Antibody recognition of an ASCH domain-containing protein

The target is an ASCH domain-containing protein, or possibly a single domain of it, with the sequence: MKVLNLIIKQKYFDAILAGRKVQEFREVRPTTIKKLLQLDADGFEVEDEHGNAQPIKYDAIQFYVGYNKDRDSALVEVLGAHCEVFVDADGNPITYEYGKDKGGNPLEWWAEQVVYDLGKVLSHNIRDKSKTI

The site combines acidic loops with strands that carry aromatic and aliphatic side chains. The binder is an antibody Fv, which starts as: VH: DVQLQESGPSLVKPSQTLSLTCSVTGDSTIRARWSWIRKFPGNRLEYMGYVTYNGRLLYNPSLKSRISITRDTSKNQYYLDLNSVTTEDTATYYCANRAARYWGQGTLVTVSA VL: DIVLTQSPATLSVTPGNSVSLSCRASQSVEDRLHWYQQKSHESPRLLIKYADTLESGIPSRFRGRGRGTRFRLSINSVETEDFGMYFCQQSYKSPYTFGGGTKLEIK

Computed backbone of the complex, before any changes:
């Protein structure tokens, strides 16, 4: 089973456990791309037949609320994932600059996110809040 | 769908630069790799290189610094320049897109004095 | 560079019979192996992507299989429009490379 580990705020964690939040969104940036998107041998994004970037196929997400040793956590099924491009009012990709080509010209990336469709909560570990401040 | 069409000279003299244009119609602004591939006499295919939607480049090392692939997104065109050609560069040149799912018709370029 | 060796170089077949074409890689390319058909005076056409996935619009008589270093393209009940060149291509490691091709011709 392939699991993605994510840090999430308590508010959204609680919504996932309650079934109110059924999708998770993660921005794709050059620094996170390796964790989120399938890459080829050149380190560039694999595209589907429509030219869309392909998310790494995770079976589940392990959510953690913060970094504390006894933090709340939950393992949540992933039913599917897709990559979306943010667009402006005219339908054109919103872009940002990161890195340069060989001629010193900025590389212009599309602003994108991965959307994970969440399934059932497979397991969880909720700390006993009656013993904590 | 995407359609690709190569254009440029069919005859180039040795030591000159071979310059080709790939004109793209249809869904050309989609995230894709814009590739050049050539077929030598005798049916040998060579992947020359590509440029990504955002300008990242990869060239076949066998072409060293002779190759340049560029694009003009406002015209939906991308370009091949191959410097210092010899008769060994005589081939049919193809532009291709999306991991070579879409190919142009190809253009034969002969390098001859 | 990863060398792709296709065999046989030429395969003669009577229409209606089935054939299998071989592509062998000099090192593992996992499933990053694709098959193309090229008929005379035409551009190559993608048939099979990622070793075994049939491209949209390609007849189901074409089937790919393999992983690692050994791959095959099968054509069940060859039709007259199937004659031409067949190439394998790897996209596992740069530079991407093609096999030398198999010519499928009428017997």
């Amino acid at each position: 089973m392939k699991v993605l580990n994510l840090i999430i705020k308590q508010k959204y964690f609680d919504a996932i456990l309650a079934g109110r939040k059924v999708q998770e969104f993660r921005e794709v940036r050059p620094t996170t791309i390796k964790k989120l998107l399938q890459l080829d041998a050149d380190g560039f994004e694999v595209e589907d037949e429509h030219g869309n970037a392909q998310p790494i196929k995770y079976d589940a997400i392990q959510f953690y609320v913060g970094y504390n040793k006894d933090r709340d956590s939950a393992l949540v099924e992933v039913l599917g994932a897709h990559c979306e491009v943010f667009v402006d009012a005219d339908g054109n990709p919103i872009t940002y600059e990161y890195g340069k080509d060989k001629g010193g010209n900025p590389l212009e990336w599309w602003a994108e996110q991965v959307v994970y469709d969440l399934g059932k909560v497979l397991s969880h570990n909720i700390r006993d809040k009656s013993k904590t401040i | 769908d995407v359609q690709l069409q190569e254009s440029g000279p069919s005859l180039v003299k040795p030591s000159q630069t071979l310059s080709l244009t790939c004109s793209v119609t249809g869904d050309s602004t989609i995230r894709a790799r814009w590739s050049w591939i050539r077929k030598f006499p005798g049916n040998r295919l060579e992947y020359m290189g590509y440029v990504t939607y955002n300008g990242r480049l990869l060239y076949n090392p066998s072409l060293k610094s002779r190759i340049s692939i560029t694009r003009d997104t406002s015209k939906n065109q991308y370009y091949l320049d191959l410097n210092s050609v010899t008769t060994e560069d005589t081939a049919t040149y193809y532009c291709a897109n999306r991991a070579a799912r879409y190919w142009g018709q190809g253009t034969l370029v002969t390098v001859s004095a | 560079d990863i060398v792709l060796t296709q065999s046989p170089a030429t395969l003669s077949v009577t229409p209606g019979n089935s054939v299998s074409l071989s592509c062998r890689a000099s090192q593992s390319v996992e499933d990053r192996l694709h098959w193309y058909q090229q008929k005379s005076h035409e551009s190559p056409r993608l048939l099979i992507k990622y070793a075994d996935t049939l491209e949209s619009g390609i007849p189901s008589r074409f089937r790919g299989r393999g992983r690692g270093t050994r791959f095959r393209l099968s054509i069940n009940s060859v039709e007259t429009e199937d004659f031409g060149m067949y190439f394998c291509q790897q996209s596992y490691k740069s530079p991407y490379t093609f096999g030398g091709g198999t010519k499928l011709e009428i017997k």

Binder residues take the prefix H: for the heavy chain or L: for the light chain, and target residues have no prefix. Numbering is sequential along each chain shown. Every structure here is modelled, and every verdict on binding is a prediction drawn from the modelled interface rather than a measurement.

At the start, CDR-H1 and CDR-H2 face the target loop containing D40, D42, F44, E45 and E47, together with the strand from L107 to E112. Each design is made from the best design so far, initially the starting Fv, and is compared with it.

Design 1. H:T29Q + H:I30L + H:N54D + L:Y96R is predicted to be strongly deleterious. Beforehand, H:T29 and H:I30 graze W110, H:N54 rests against E108, and L:Y96 hydrogen-bonds to D42. The variant has no reliable binding geometry. An aspartate beside E108 could be repelled by the like charge, but its effect cannot be separated from those of the other replacements. None is kept.

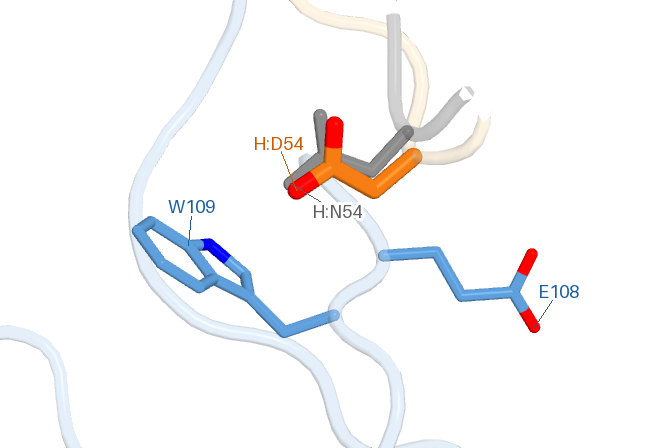
H:N54D is shown with target E108 and W109, with the old side chain in gray, the new one in orange and the target residues in blue. In every panel, a dashed line is a polar contact in that particular model; the text follows the consensus of the predictions, so the two can differ.

Design 2. With H:R56N alone, the modelled interface deteriorates sharply. This CDR-H2 arginine lies against F44, L107 and W109 and forms a salt bridge with E45, whereas the asparagine variant cannot be placed with confidence. Arginine probably suits the spot because its long chain covers nonpolar surface while its charged tip reaches the acid. Asparagine offers neither the length nor the charge, and the arginine stays.

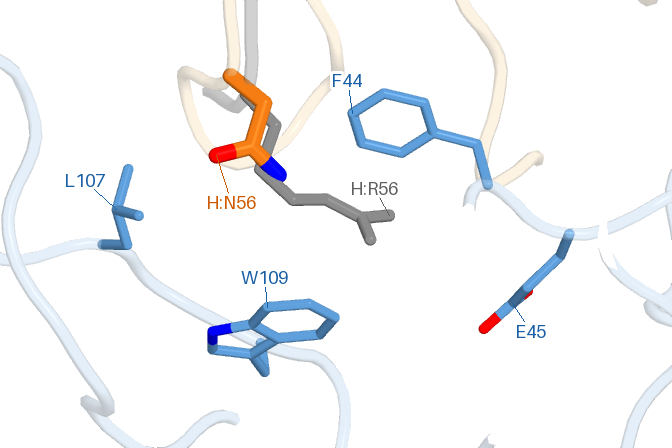
H:R56N is shown with target F44, E45, L107 and W109.

Design 3. H:G55K + L:K93T scores far below the starting Fv. H:G55 only brushes D101 and L107, and L:K93 has no lasting contact with the target. These contacts do not explain the loss, and the variant gives no dependable complex. The CDR-H2 turn may need the backbone freedom of glycine, although neither replacement is tested alone. Both are dropped.

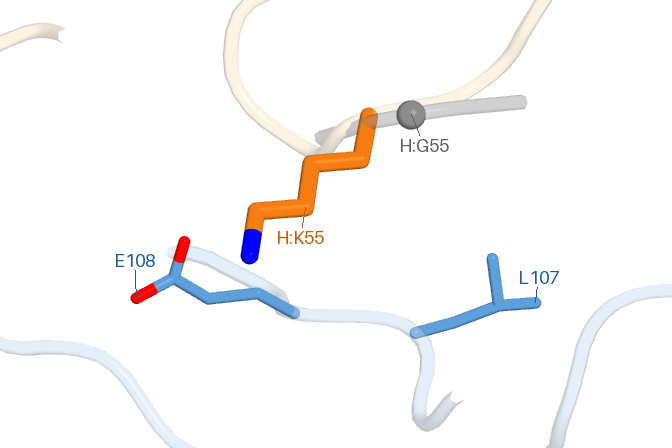
H:G55K appears with target L107 and E108.

Design 4. H:L58K is predicted to be beneficial. The original CDR-H2 leucine sits against D42, offering only hydrocarbon to a carboxylate. Lysine preserves that contact and adds a salt bridge to the same residue, so the gain plausibly comes from giving the acid a complementary charge. This becomes the best design so far.

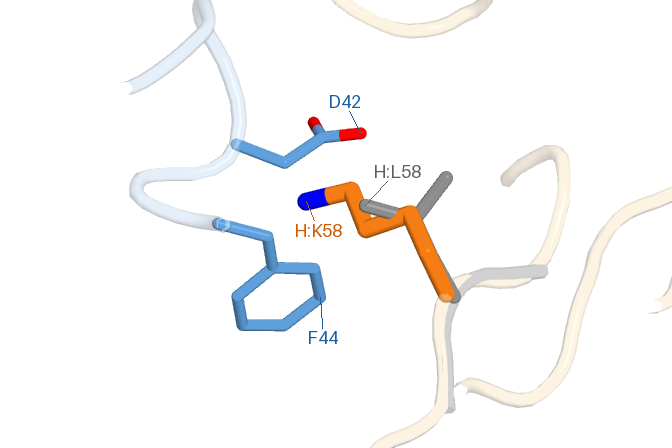
H:L58K is drawn with target D42 and F44.

Design 5. The pair H:T29I + H:N54R is predicted to be severely damaging. In the parent, H:T29 skims W110, and H:N54 lightly meets L107, E108 and W109. No trustworthy arrangement emerges for the variant. Arginine might seem a natural partner for E108, but its bulk may fit poorly beside the strand, or the isoleucine may be responsible. Neither is retained.

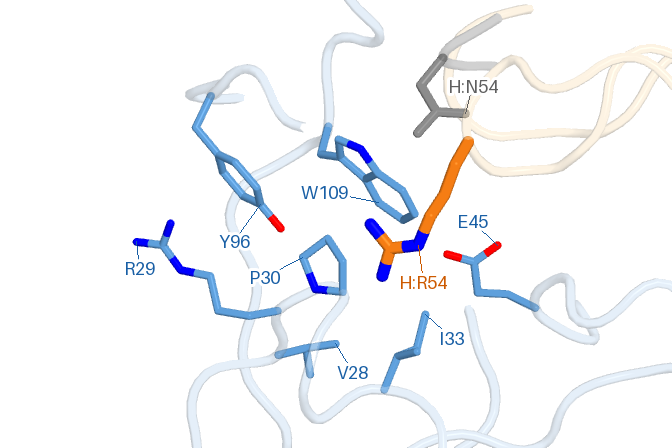
H:N54R, with the variant laid onto the earlier design's pose, is shown with target residues including R29, E45, Y96 and W109.

Design 6. After H:R31Q + H:R33V + H:L57M + H:R98K, the modelled interface deteriorates greatly. H:R31 had formed salt bridges with E45 and E112, while H:R33 paired with D40 and E47 and hydrogen-bonded to the backbone of F44 and E45. H:R98 bonded to the backbone of E49 and H50, and H:L57 just reached F44. The new contacts are uncertain. Removing positive charge from CDR-H1 opposite so many acids is a likely cause, and the set is discarded.

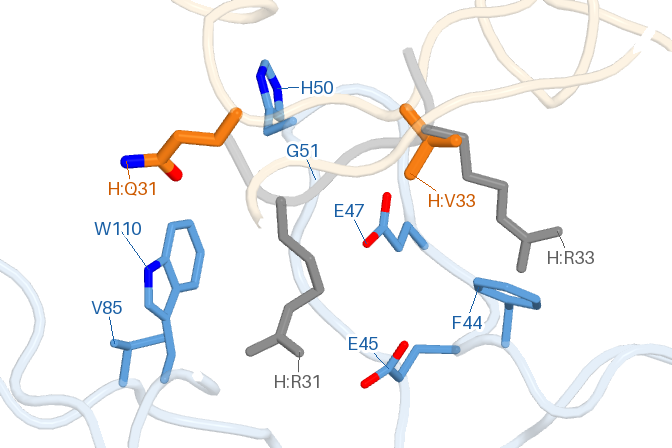
H:R31Q and H:R33V are shown with target residues including F44, E45, E47 and W110.

Design 7. H:A32G + H:L57A scores above the best design so far. Where H:A32 made only glancing contact with E47, glycine forms a backbone hydrogen bond to it. H:A57, like the leucine before it, hardly touches F44. Elsewhere, H:N54 gains a main-chain hydrogen bond with the backbone of E108, H:R31 meets E47, and H:T29 meets P93. A close approach of like charges between L:E55 and E49 disappears, as do the bond from H:R33 to the F44 backbone and the packing of H:R101 against E49. Smaller side chains may let the loops settle differently, though neither replacement can be credited alone. Both are carried forward.

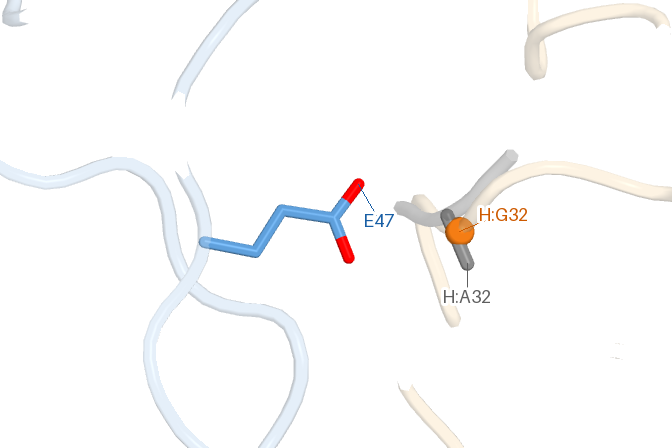
H:A32G is shown with target E47.

Design 8. H:I30Y is predicted to be neutral. The CDR-H1 isoleucine grazes W110, while the larger tyrosine lies against H50 and G51. L:Y96 gains a hydrogen bond to D42, but H:R33 loses its salt bridge with E47 and H:T29 leaves P93. The gains and losses appear to cancel, and the replacement is not adopted.

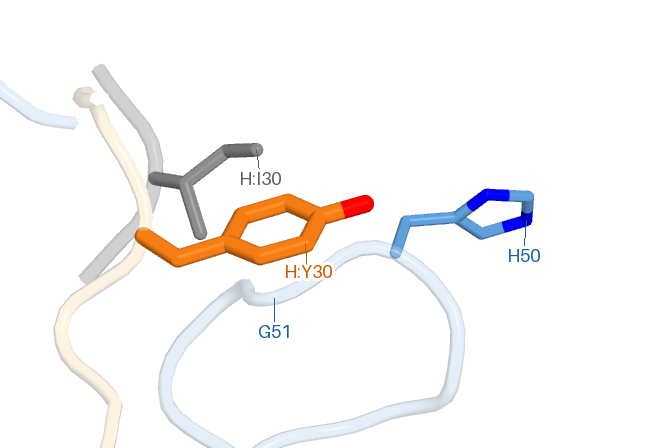
H:I30Y appears with target H50 and G51.

Design 9. H:G32A + L:Y96R is predicted to be highly deleterious. In the parent, the H:G32 backbone bonds to E47, and L:Y96 lies at the fringe of D40 and D42. The variant settles into no convincing complex. Since earlier designs accommodate alanine at H:32, suspicion falls on the CDR-L3 arginine, which also appears in design 1. Nearby acids may not be enough to make a positive charge fit. The best design so far is unchanged.

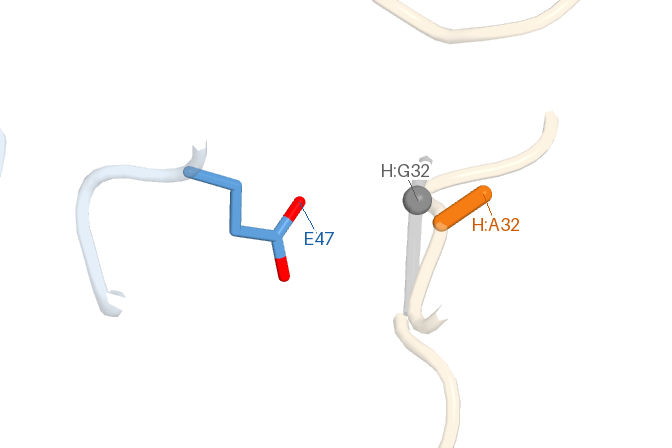
H:G32A is drawn with target E47.

Design 10. With H:A57P + H:A99H + L:K49M + L:Y96K, the modelled interface deteriorates. Methionine gives up the salt bridge between L:K49 and E49, and L:K96 makes no steady contact where tyrosine had brushed D40 and D42. H:P57 remains marginal to F44, and H:H99 only just reaches E47 and D48. H:R31 gains a salt bridge with E47 and contact with G51, and H:R101 meets E49 again. However, H:N54 loses its backbone bond with E108, and H:T29 parts from P93. The losses seem to outweigh the gains, and the set is left behind.

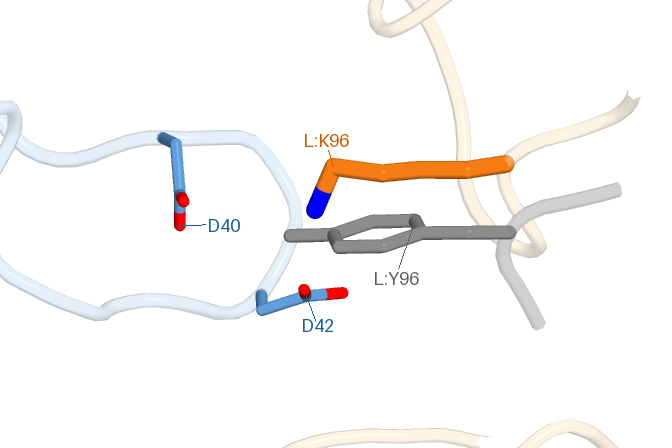
L:Y96K is shown with target D40 and D42.

Design 11. H:R31V + H:R33V + H:N54F + L:S94D scores far below the best design so far. The parent's arginines pair with E112, D40 and E47, H:N54 fits against E108 and W109, and L:S94 hydrogen-bonds to D42. The variant's position on the target is unresolved. Valines cannot form salt bridges, phenylalanine may crowd the strand, and aspartate could repel D42. Any of these might contribute, and none is kept.

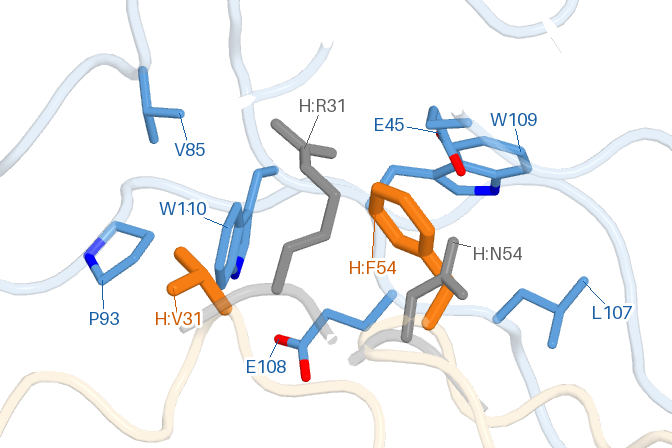
H:R31V and H:N54F, with the variant laid onto the earlier design's pose, appear with target residues including E45, E108, W109 and W110.

Design 12. The single replacement H:Y53H is predicted to be damaging. This CDR-H2 tyrosine rests against W109 and W110 and hydrogen-bonds to the W110 backbone. Histidine keeps only the packing against W110, and a new salt bridge between H:R71 and E108 apparently fails to compensate. The smaller ring probably lacks the reach to serve both the tryptophans and the backbone, so tyrosine remains.

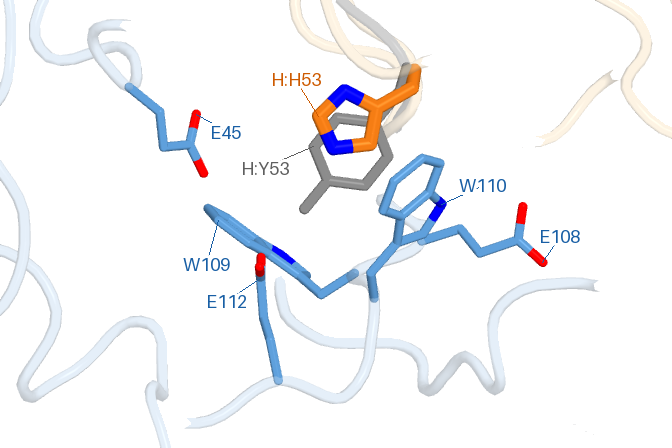
H:Y53H is shown with target E45, E108, W109, W110 and E112.

Design 13. The modelled interface deteriorates steeply with H:T52I + H:Y53R. Before the change, H:T52 contacts F44 and H:Y53 engages W109 and W110. Afterwards, no contacts can be assigned reliably. Loss of the tyrosine is a plausible cause given design 12, although the bulkier isoleucine may also matter. The pair is dropped.

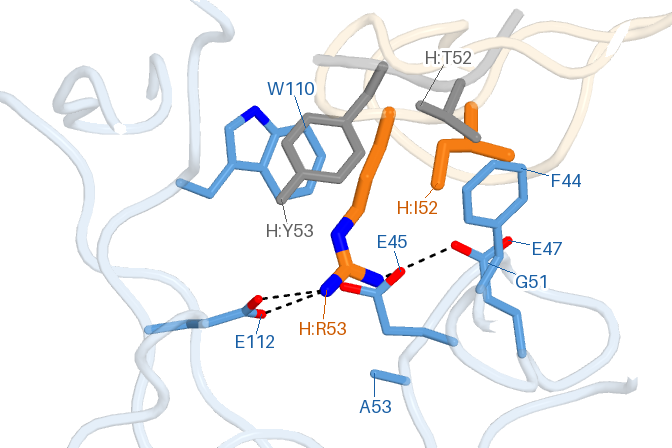
H:Y53R and H:T52I are drawn with target residues including F44, E45, W110 and E112.

Design 14. H:Y53W + L:Y96H is predicted to be strongly damaging. It replaces both the tyrosine that bonds to the W110 backbone and the one bordering D40 and D42, and it yields no credible bound geometry. Tryptophan is aromatic, but it is larger than tyrosine and lacks the hydroxyl, so aromatic character may not suffice at H:53. The share due to L:Y96H is unknown, and both tyrosines stay.

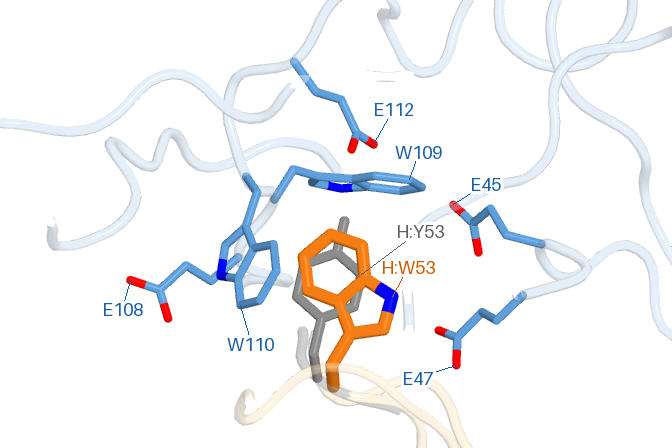
H:Y53W appears with target residues including E108, W109 and W110.

Design 15. H:I30L + H:G32P + H:W34R + H:T52V is predicted to be advantageous. Leucine lies against G51 and W110, where isoleucine had only grazed the tryptophan. Valine keeps the contact with F44, presenting a fully nonpolar side chain of about threonine's size. Proline, which has no backbone NH, loses the bond to E47, and H:34 has no steady target contact before or after. H:R31 gains a hydrogen bond to the G51 backbone, H:Y50 packs against D42 and H:Y59 meets K102, while H:T29 leaves P93. Closer nonpolar packing and a reshaped CDR-H1 may explain the gain, but no replacement is isolated. All four are kept.

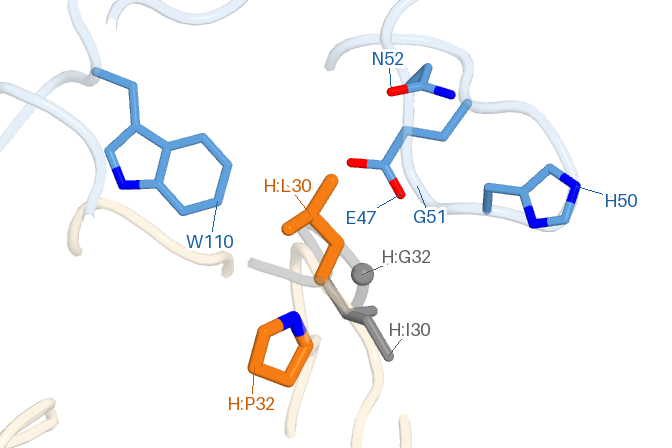
H:I30L and H:G32P are shown with target E47, H50, G51, N52 and W110.

Design 15 is the best overall and differs from the start by H:I30L + H:A32P + H:W34R + H:T52V + H:L57A + H:L58K. Its modelled interface scores far above that of the starting Fv and is predicted with moderate confidence. Its sequence is: VH: DVQLQESGPSLVKPSQTLSLTCSVTGDSTLRPRRSWIRKFPGNRLEYMGYVVYNGRAKYNPSLKSRISITRDTSKNQYYLDLNSVTTEDTATYYCANRAARYWGQGTLVTVSA VL: DIVLTQSPATLSVTPGNSVSLSCRASQSVEDRLHWYQQKSHESPRLLIKYADTLESGIPSRFRGRGRGTRFRLSINSVETEDFGMYFCQQSYKSPYTFGGGTKLEIK

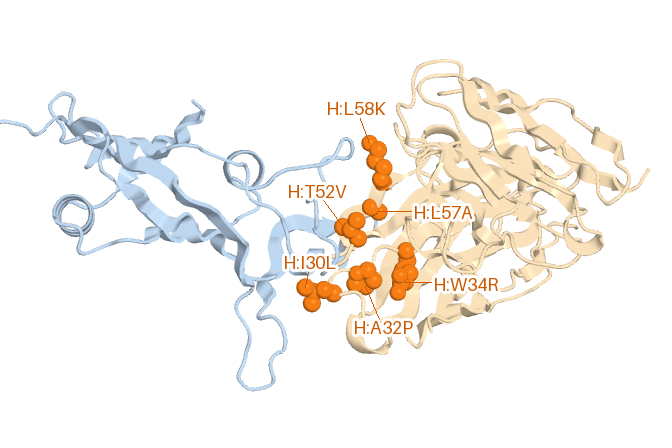
The whole final complex is shown with the target in pale blue, the binder in pale orange and the side chains that differ from the start as orange spheres.

Against this target, the predictions favor positive charges facing the acids, combined with close packing on F44, W109 and W110. The heavy chain carries most of the interface. H:R31 pairs with E112, H:R33 with D40 and E47, and H:R56 with E45 while also covering F44, L107 and W109. Single replacements give the clearest support to arginine at H:56, tyrosine at H:53 and lysine at H:58, although in the final model that lysine rests against D42 without its earlier salt bridge.

Around these, the favored design has aliphatic side chains at H:30 and H:52, asparagine at H:54 bonded backbone to backbone with E108, and hydrogen bonds to D42 from H:Y50, L:S94 and L:Y96. The predictions disfavor shortening H:R56 to asparagine or H:Y53 to histidine. On the weaker evidence of combined replacements, they also disfavor neutralizing H:R31 and H:R33, placing charge or bulk at H:54 or H:55, and exchanging L:Y96 for a basic residue.